The binder covers a surface of the DUF3783 domain-containing protein from Oscillospiraceae where a short strand runs beside a helix. Nonpolar side chains occupy the middle of this patch, while charged and polar groups from helices and loops surround it.

Target sequence: MPKQTLLLYDPHGAPWVPKLRQMCAIQGLRLRTVEDADLGRPVAALAEGLRPAGEVQPFPPIPEPVLVFCSVGSQQLDRLLQALRKMEVPRTCLKAVLTQSNAQWPFYTLYEELSREREAMPG

Starting design, a 74-residue helical minibinder: SEEEIEEIIEAIEDLYERLQLRRSLNRDEFEDLEKRNPKAARRIRRLARLVNKIYESALEALRELYREVRRRAQ

Structure prediction before any mutation:
């Protein structure tokens, strides 16, 4: 079975990230981070910690945190979302699940899709 | 009160997020079944499409409710 993984992009050092690391350690979730240099890498590769040598398409920095749930079932997803609220992760933090559809997308492309989806719910 | 309205908005946002993520998982699980066992997937394809339409309808209903609550808060 693929290891349950939480993939995190945290451009500004959010204050809730240390608590997130603690939760992942306690629950046996693998936590992996995405750096600006990795924004052109496929989401699935980043979830497995793969950074093959060679040219990576450059992208601008993403201005906000992004969380991706990888190899997590629906019951665990519900528990994680509740835990994130208790840790005061902002409701505006972009969240996605890794799927076959987005597995080969550059991480930046996933961000663009999440940002567009957020706009579909205007106030 | 303004406090109660904000709690309702936050609840809608939380439910919307949860349903969106669960819909993505459900689609992905069906696609995985298609690869592993195409015969089983064919047998349930109509049900999988119905489940997806139910998620889409619920998300649209939540968007409409969100707009209405926001409108009344103004």
């Amino acid at each position: 079975m693929p290891k349950q993984t939480l993939l995190l992009y945290d451009p500004h050092g959010a204050p809730w990230v240390p608590k997130l690391r603690q939760m992942c350690a306690i629950q046996g979730l693998r936590l992996r981070t995405v750096e600006d240099a990795d924004l052109g890498r496929p989401v699935a590769a980043l979830a497995e910690g793969l950074r093959p040598a060679g040219e990576v398409q450059p992208f601008p920095p993403i201005p906000e945190p992004v969380l991706v749930f990888c190899s997590v079932g629906s019951q665990q997803l519900d528990r994680l979302l509740q835990a994130l609220r208790k840790m005061e992760v902002p409701r505006t933090c972009l969240k996605a699940v890794l799927t076959q559809s987005n597995a080969q997308w550059p991480f930046y492309t996933l961000y663009e899709e999440l940002s567009r989806e957020r706009e579909a719910m205007p106030g | 009160s303004e406090e109660e309205i904000e709690e309702i908005i936050e609840a809608i946002e939380d439910l919307y997020e949860r349903l969106q993520l669960r819909r993505s998982l459900n689609r992905d699980e069906f696609e995985d079944l298609e690869k592993r066992n195409p015969k089983a997937a064919r047998r349930i394809r109509r049900l999988a499409r119905l489940v997806n339409k139910i998620y889409e309808s619920a998300l649209e209903a939540l968007r409409e409710l969100y707009r209405e609550v926001r409108r009344r808060a103004q």

All structures and outcomes here are computed rather than measured, so each statement about binding is a prediction from a modeled interface.

The binder's first helix makes most of the contacts. Its Leu21 rests on target Leu77, Leu81 and the strand from Lys95 to Val97. Acidic residues earlier in the helix face target Arg85, Arg91 and Lys95, and later residues reach the loop around target Gln100. The second helix touches the target's C-terminal tail. Each variant is made by mutating the running best, initially the starting design, and is compared with it.

Variant p.Glu17Gly/p.Arg18Met/p.Arg22Leu replaces three charged residues. Binder Glu17 forms a salt bridge with target Lys95, Arg18 lies against target Leu81 near the like charge of Arg85, and Arg22 pairs with target Asp78. Predicted binding is far weaker, and no reliable pose emerges. Lost salt bridges and a helix loosened by glycine are plausible causes, but their effects cannot be separated.

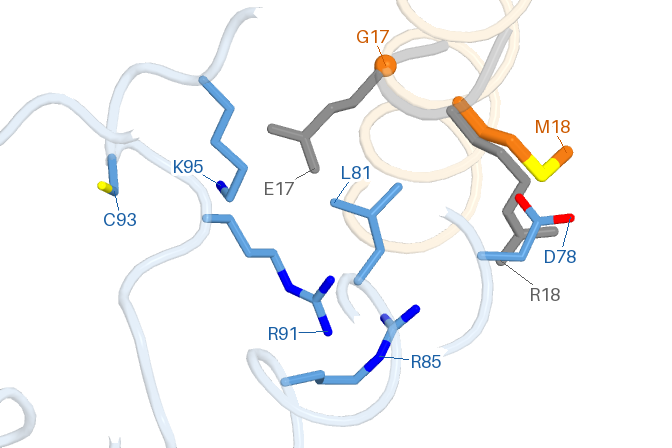
Mutations p.Glu17Gly/p.Arg18Met are laid onto the earlier pose near target Leu81, Arg85 and Lys95, with old side chains gray, new ones orange and target residues blue. Each close-up shows one of several predicted models, with close polar atoms joined by dashes; the text follows the consensus of the predictions, so the two can differ.

In p.Asp14Gln/p.Gln20Tyr/p.Leu25Glu, the original Asp14 bridges target Arg85 and Arg91, Gln20 grazes target Glu117, and Leu25 sits against target Ser74, Leu77 and Val97. The combination is predicted to be strongly deleterious. Tyr20 gains contact with target Leu114 and Glu117, but neutral Gln14 cannot keep the salt bridges, and Glu25 leaves target Leu77 while hydrogen bonding to Ser74. Removing a charge beside arginines and adding one beside nonpolar target Val97 may both be costly.

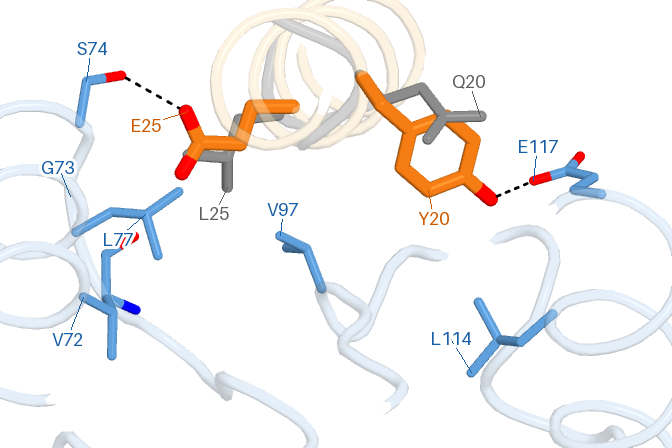
Mutations p.Gln20Tyr/p.Leu25Glu are shown with target Ser74, Leu77, Val97, Leu114 and Glu117.

Variant p.Glu10Asp/p.Arg22Asn/p.Asp32Gln alters the binder's salt-bridge partners for target Arg91 and Asp78, along with an aspartate that only brushes target Gln100. Predicted binding is essentially unchanged, and the starting design stays. Asp10 preserves its salt bridge, and Asn22 hydrogen bonds to target Ser74 and Asp78. A neutral amide can apparently stand in for arginine at position 22.

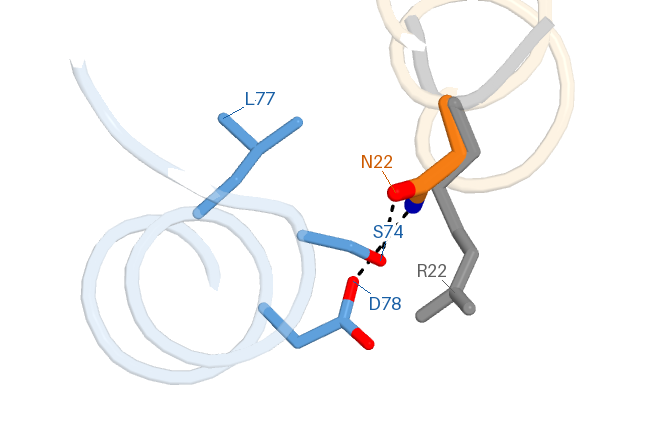
Mutation p.Arg22Asn is shown with target Ser74, Leu77 and Asp78.

The residues replaced in p.Glu13Leu/p.Gln20Arg/p.Glu31Lys make only glancing contacts: Glu13 with target Arg91, Gln20 with target Glu117, and Glu31 with target Gln100 and Ser101. This set is predicted to be beneficial and becomes the running best. Leu13 now lies against target Met121, and Lys31 hydrogen bonds to target Ser101. Arg20 forms a salt bridge with target Glu117 and a hydrogen bond to the backbone of Lys95, a double role suited to its long reach and branched, positive tip. Turning marginal positions into complementary contacts probably explains the gain, although no single mutation can claim it.

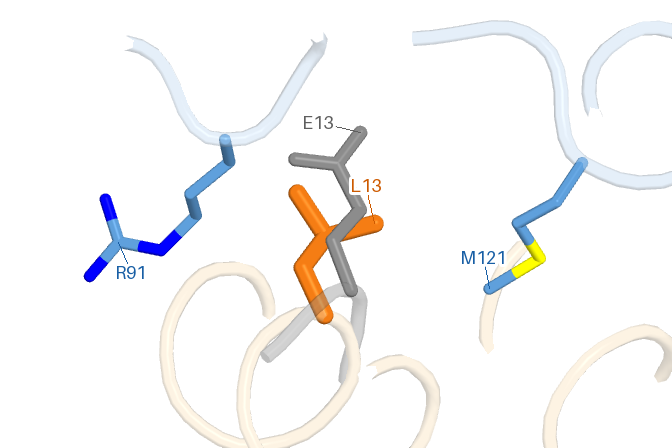
Mutation p.Glu13Leu is shown with target Arg91 and Met121.

Variant p.Leu25Ile/p.Asp28Thr/p.Arg67Ile changes the leucine on target Ser74, Leu77 and Val97, an aspartate that touches target Thr99 and bonds to the Gln100 backbone, and an arginine skimming target Ala120. The mutations are predicted to be harmless, but are not kept. Ile25 still covers target Leu77 and Val97, and Thr28 bonds to target Gln100 through its own backbone. These similar contacts seem sufficient, even though binder Lys31 loses its bond to target Ser101.

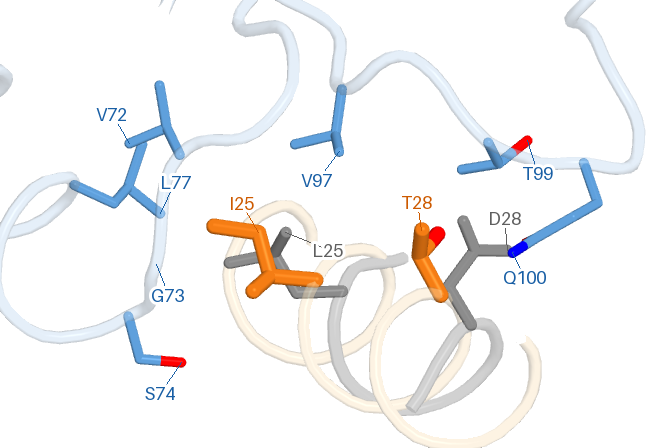
Mutations p.Leu25Ile/p.Asp28Thr are shown with target Leu77, Val97, Thr99 and Gln100.

With p.Tyr16Phe/p.Asp28His, the ring resting on target Met121 loses its hydroxyl, and the aspartate beside target Thr99 and Gln100 gives way to a larger residue. Predicted binding is reduced. Both new side chains retain the old contacts, although binder Leu21 leaves target Leu77, and binder Lys31 and Asp32 lose hydrogen bonds to the target loop. Histidine may shift the helix a little, but the contacts offer no clear explanation.

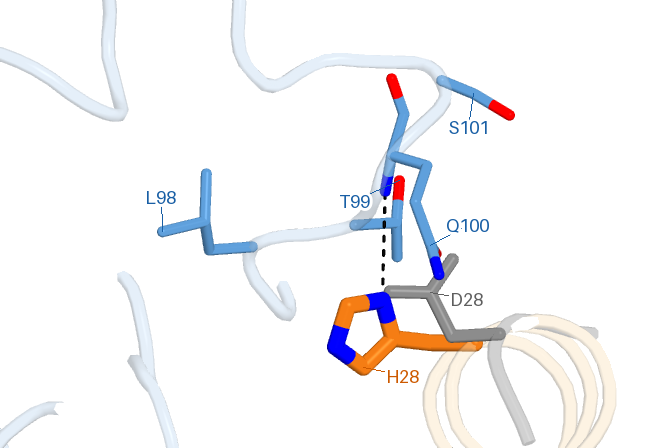
Mutation p.Asp28His is shown with the target loop from Leu98 to Ser101.

Variant p.Glu10Ser/p.Arg22Gln puts neutral polar residues in place of those paired with target Arg91 and Asp78. Predicted binding is stronger, and both mutations join the running best. Ser10 hardly reaches target Arg91, but Gln22 hydrogen bonds to target Asp78 and to the side chain and backbone of Ser74, while lying against Leu77. Binder Arg18 takes over the salt bridge to target Asp78 and regains contact with Leu81. Glutamine, one methylene longer than the asparagine tried earlier, may fit this site more closely, though a contribution from Ser10 cannot be excluded.

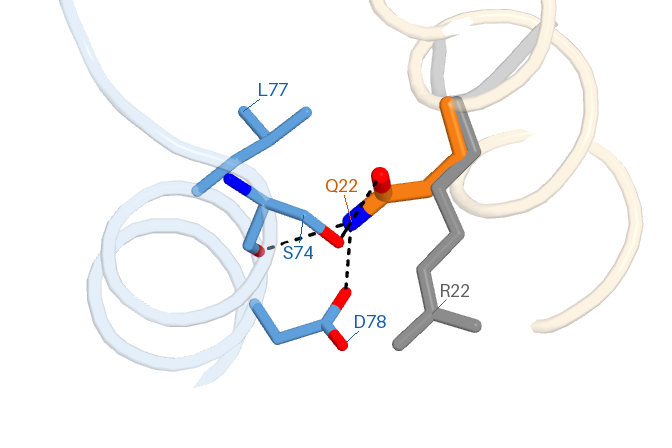
Mutation p.Arg22Gln is shown with target Ser74, Leu77 and Asp78.

In p.Asp32Lys/p.Lys35Gln/p.Ala48Ser, the outgoing Asp32 and Lys35 hydrogen bond to target Gln100, whereas Ala48 has no lasting contact. The result is predicted to be neutral, leaving the running best in place. Lys32 leans on target Gln100, and Gln35 maintains a hydrogen bond to it. Because that partner is uncharged and can donate or accept hydrogen bonds, charge probably matters little here.

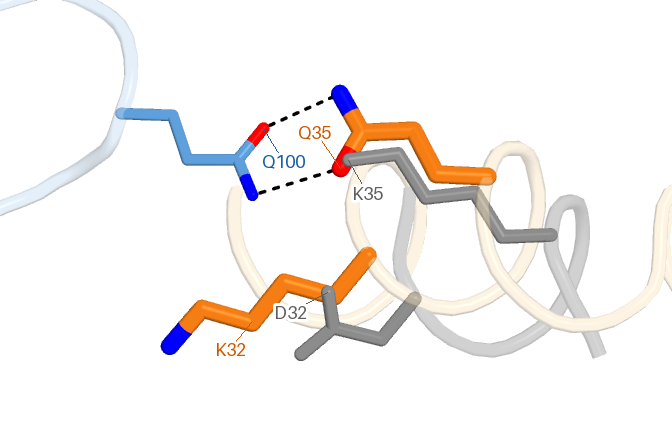
Mutations p.Asp32Lys/p.Lys35Gln are shown with target Gln100.

Variant p.Arg20Asn/p.Leu21Glu/p.Asp28Asn replaces the arginine linking target Lys95 and Glu117, the leucine between target Leu81 and the strand, and the aspartate at target Thr99 and Gln100. It is predicted to be very harmful, and the binder cannot be placed with confidence. Glu21 is a natural suspect, since burying a carboxylate among nonpolar groups strips it of water, but the other mutations may contribute.

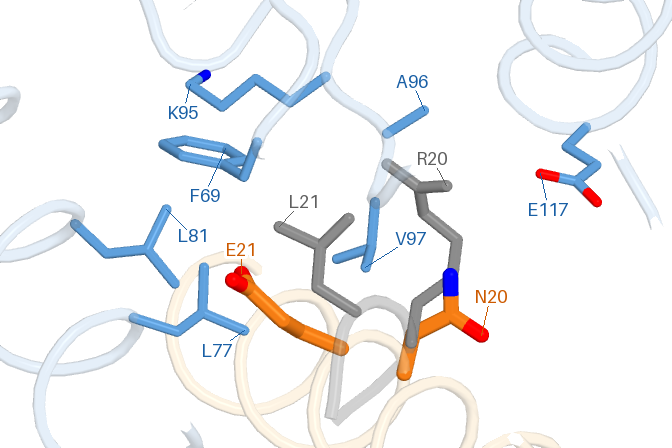
Mutations p.Arg20Asn/p.Leu21Glu are laid onto the earlier pose near target Leu81, Lys95, Val97 and Glu117.

The pair p.Asn26Phe/p.Lys35Gln changes an asparagine with no persistent target contact and the lysine bonded to target Gln100. Predicted binding stays about the same, and neither mutation is carried forward. Gln35 again keeps the hydrogen bond, while Phe26 finds no partner. A large nonpolar side chain presumably adds little unless it reaches the target.

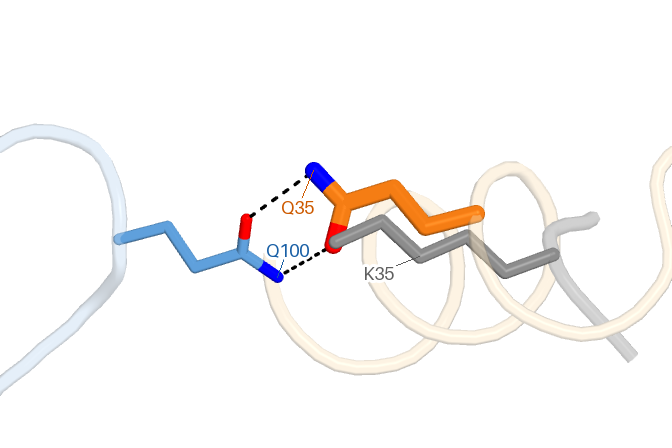
Mutation p.Lys35Gln is shown with target Gln100.

Variant p.Arg18Thr/p.Ser24Ala shortens the arginine that contacts target Asp78 and Leu81 and trims a serine at the fringe of target Val97 and Thr99. These changes are predicted to be neutral and are not retained. Thr18 hydrogen bonds to target Arg85, and Ala24 remains peripheral. The new bond, together with removal of a positive charge near that arginine, may offset the lost salt bridge.

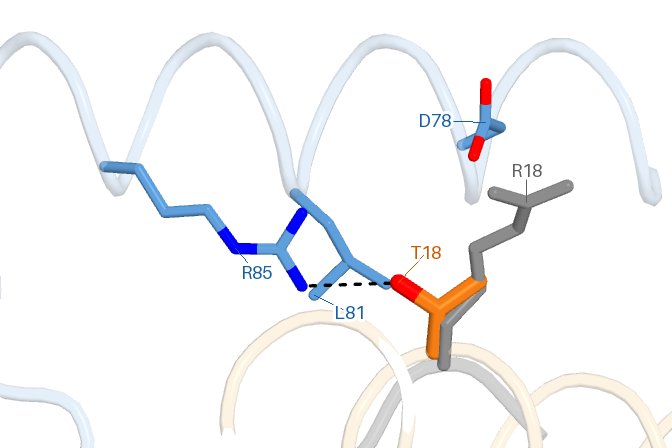
Mutation p.Arg18Thr is shown with target Asp78, Leu81 and Arg85.

In p.Asp14Gly/p.Arg20Ser/p.Gln22Tyr, the original Asp14 pairs with target Arg85 and Arg91, Arg20 engages target Lys95 and Glu117, and Gln22 bonds to target Ser74 and Asp78. Predicted binding is greatly reduced. Gly14 and Ser20 make almost no contact, while Tyr22 reaches target Leu77 and Asp78 but forms no bond to Ser74. The likely cost is the loss of polar contacts across the site, perhaps compounded by glycine in the helix.

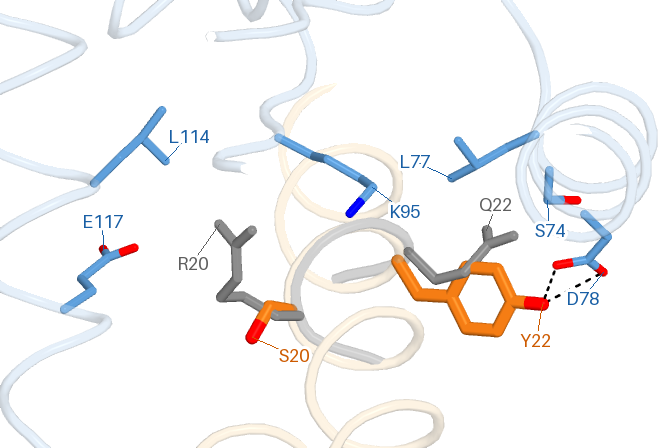
Mutations p.Arg20Ser/p.Gln22Tyr are shown with target Ser74, Leu77, Asp78, Lys95 and Glu117.

Variant p.Arg20Tyr/p.Gln22Leu/p.Arg70Asp also replaces the arginine at target Glu117 and the glutamine at target Ser74 and Asp78, plus an arginine that just reaches target Gly123. The set is predicted to be highly deleterious, with no dependable pose to inspect. Tyrosine cannot form a salt bridge and leucine's side chain cannot hydrogen bond, so the target's acidic groups may be left poorly matched.

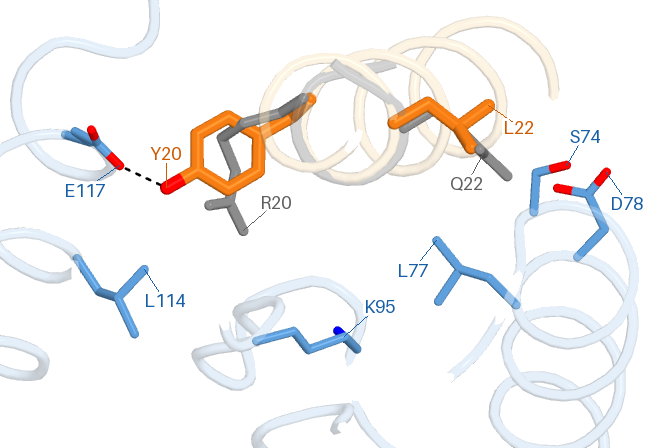
Mutations p.Arg20Tyr/p.Gln22Leu are laid onto the earlier pose near target Ser74, Asp78, Lys95 and Glu117.

The mutations p.Arg18Glu/p.Arg20Leu/p.Leu21Tyr affect the arginines paired with target Asp78 and Glu117 and the leucine nestled against target Leu81 and the strand. Predicted binding is much weaker, and the binder's placement is uncertain. Glu18 might repel target Asp78, Leu20 offers no complementary charge, and Tyr21 may be too bulky for the space that leucine fills.

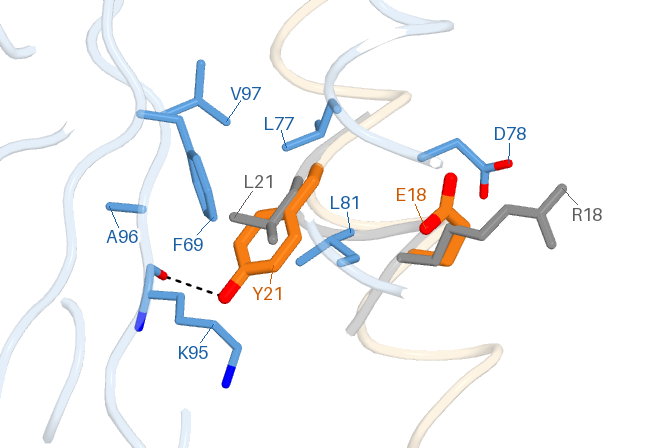
Mutations p.Arg18Glu/p.Leu21Tyr are laid onto the earlier pose near target Phe69, Leu77, Asp78, Leu81 and Val97.

Variant p.Leu25Ile/p.Lys31Gly changes a leucine that now lies on target Gly73 and Ser74 and the lysine bonded to target Ser101. It is predicted to be harmful. Gly31 has no stable contact, Ile25 settles on target Leu77 and Val97, and binder Gln22 loses its packing and its bond to the target Ser74 backbone. Isoleucine and loss of the Ser101 bond were both tolerated earlier, so glycine's flexibility, or competition between Ile25 and the more recently added Gln22, is a likelier explanation.

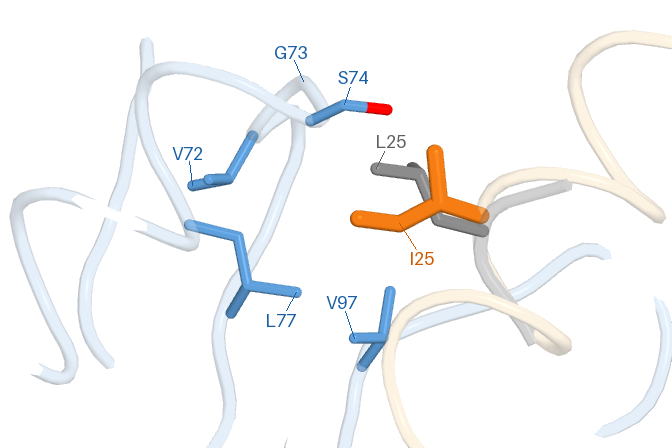
Mutation p.Leu25Ile is shown with target Gly73, Ser74, Leu77 and Val97.

In p.Tyr16Gln/p.Glu17Arg/p.Ser24Asp, the outgoing Tyr16 rests on target Met121, Glu17 pairs with target Lys95, and Ser24 lightly touches target Val97 and Thr99. Predicted binding is sharply reduced. Gln16 and Asp24 keep similar contacts, but Arg17 turns toward target Thr92 and the Arg91 backbone. Binder Asp14 and Arg18 also lose their salt bridges to target Arg91 and Asp78, respectively. Reversing a charge beside this basic patch plausibly disturbs its neighbors, although the variant does not isolate that effect.

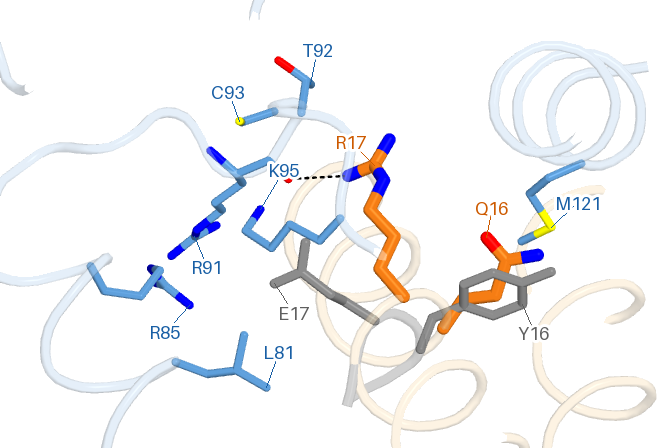
Mutations p.Tyr16Gln/p.Glu17Arg are shown with target Arg91, Thr92, Lys95 and Met121.

The best design overall carries p.Glu10Ser/p.Glu13Leu/p.Gln20Arg/p.Arg22Gln/p.Glu31Lys. Its interface is modeled with confidence, and its predicted binding is improved over the start.

Final sequence: SEEEIEEIISAILDLYERLRLQRSLNRDEFKDLEKRNPKAARRIRRLARLVNKIYESALEALRELYREVRRRAQ

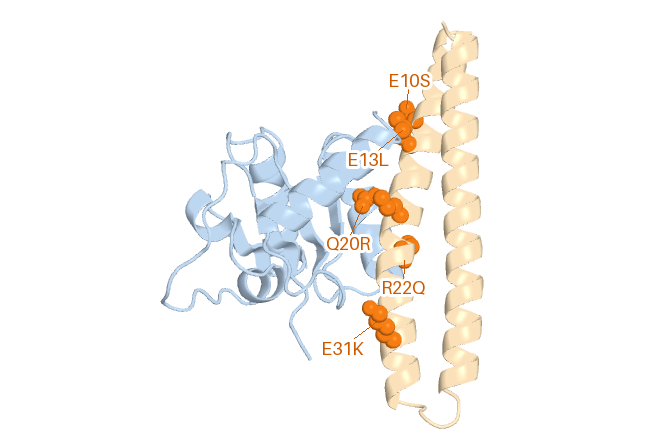
The final complex is shown with the target pale blue, the binder pale orange and side chains that differ from the start as orange spheres.

For this target, the predictions favor a helix with a nonpolar center and well-matched polar groups around it. Binder Leu21 supplies that center against target Leu81 and the strand, supported by an aliphatic residue at position 25 and by Leu13 and Tyr16 on target Met121. Acidic residues at binder positions 14 and 17 complement target Arg85, Arg91 and Lys95. Arginine at position 20 reaches target Glu117 and the strand backbone, while glutamine at position 22 suits target Ser74 and Asp78. Near target Gln100 and Ser101, the favored design has Asp28 and Lys31, and binder positions 32 and 35 accept other polar side chains.

Because the mutations come in groups, these individual preferences remain inferences. With that caution, the predictions argue against glycine in the contact helix, charge or extra bulk at position 21, an acid at position 25, leucine or tyrosine at position 22, and removal of the complementary charges at positions 14, 17 and 20.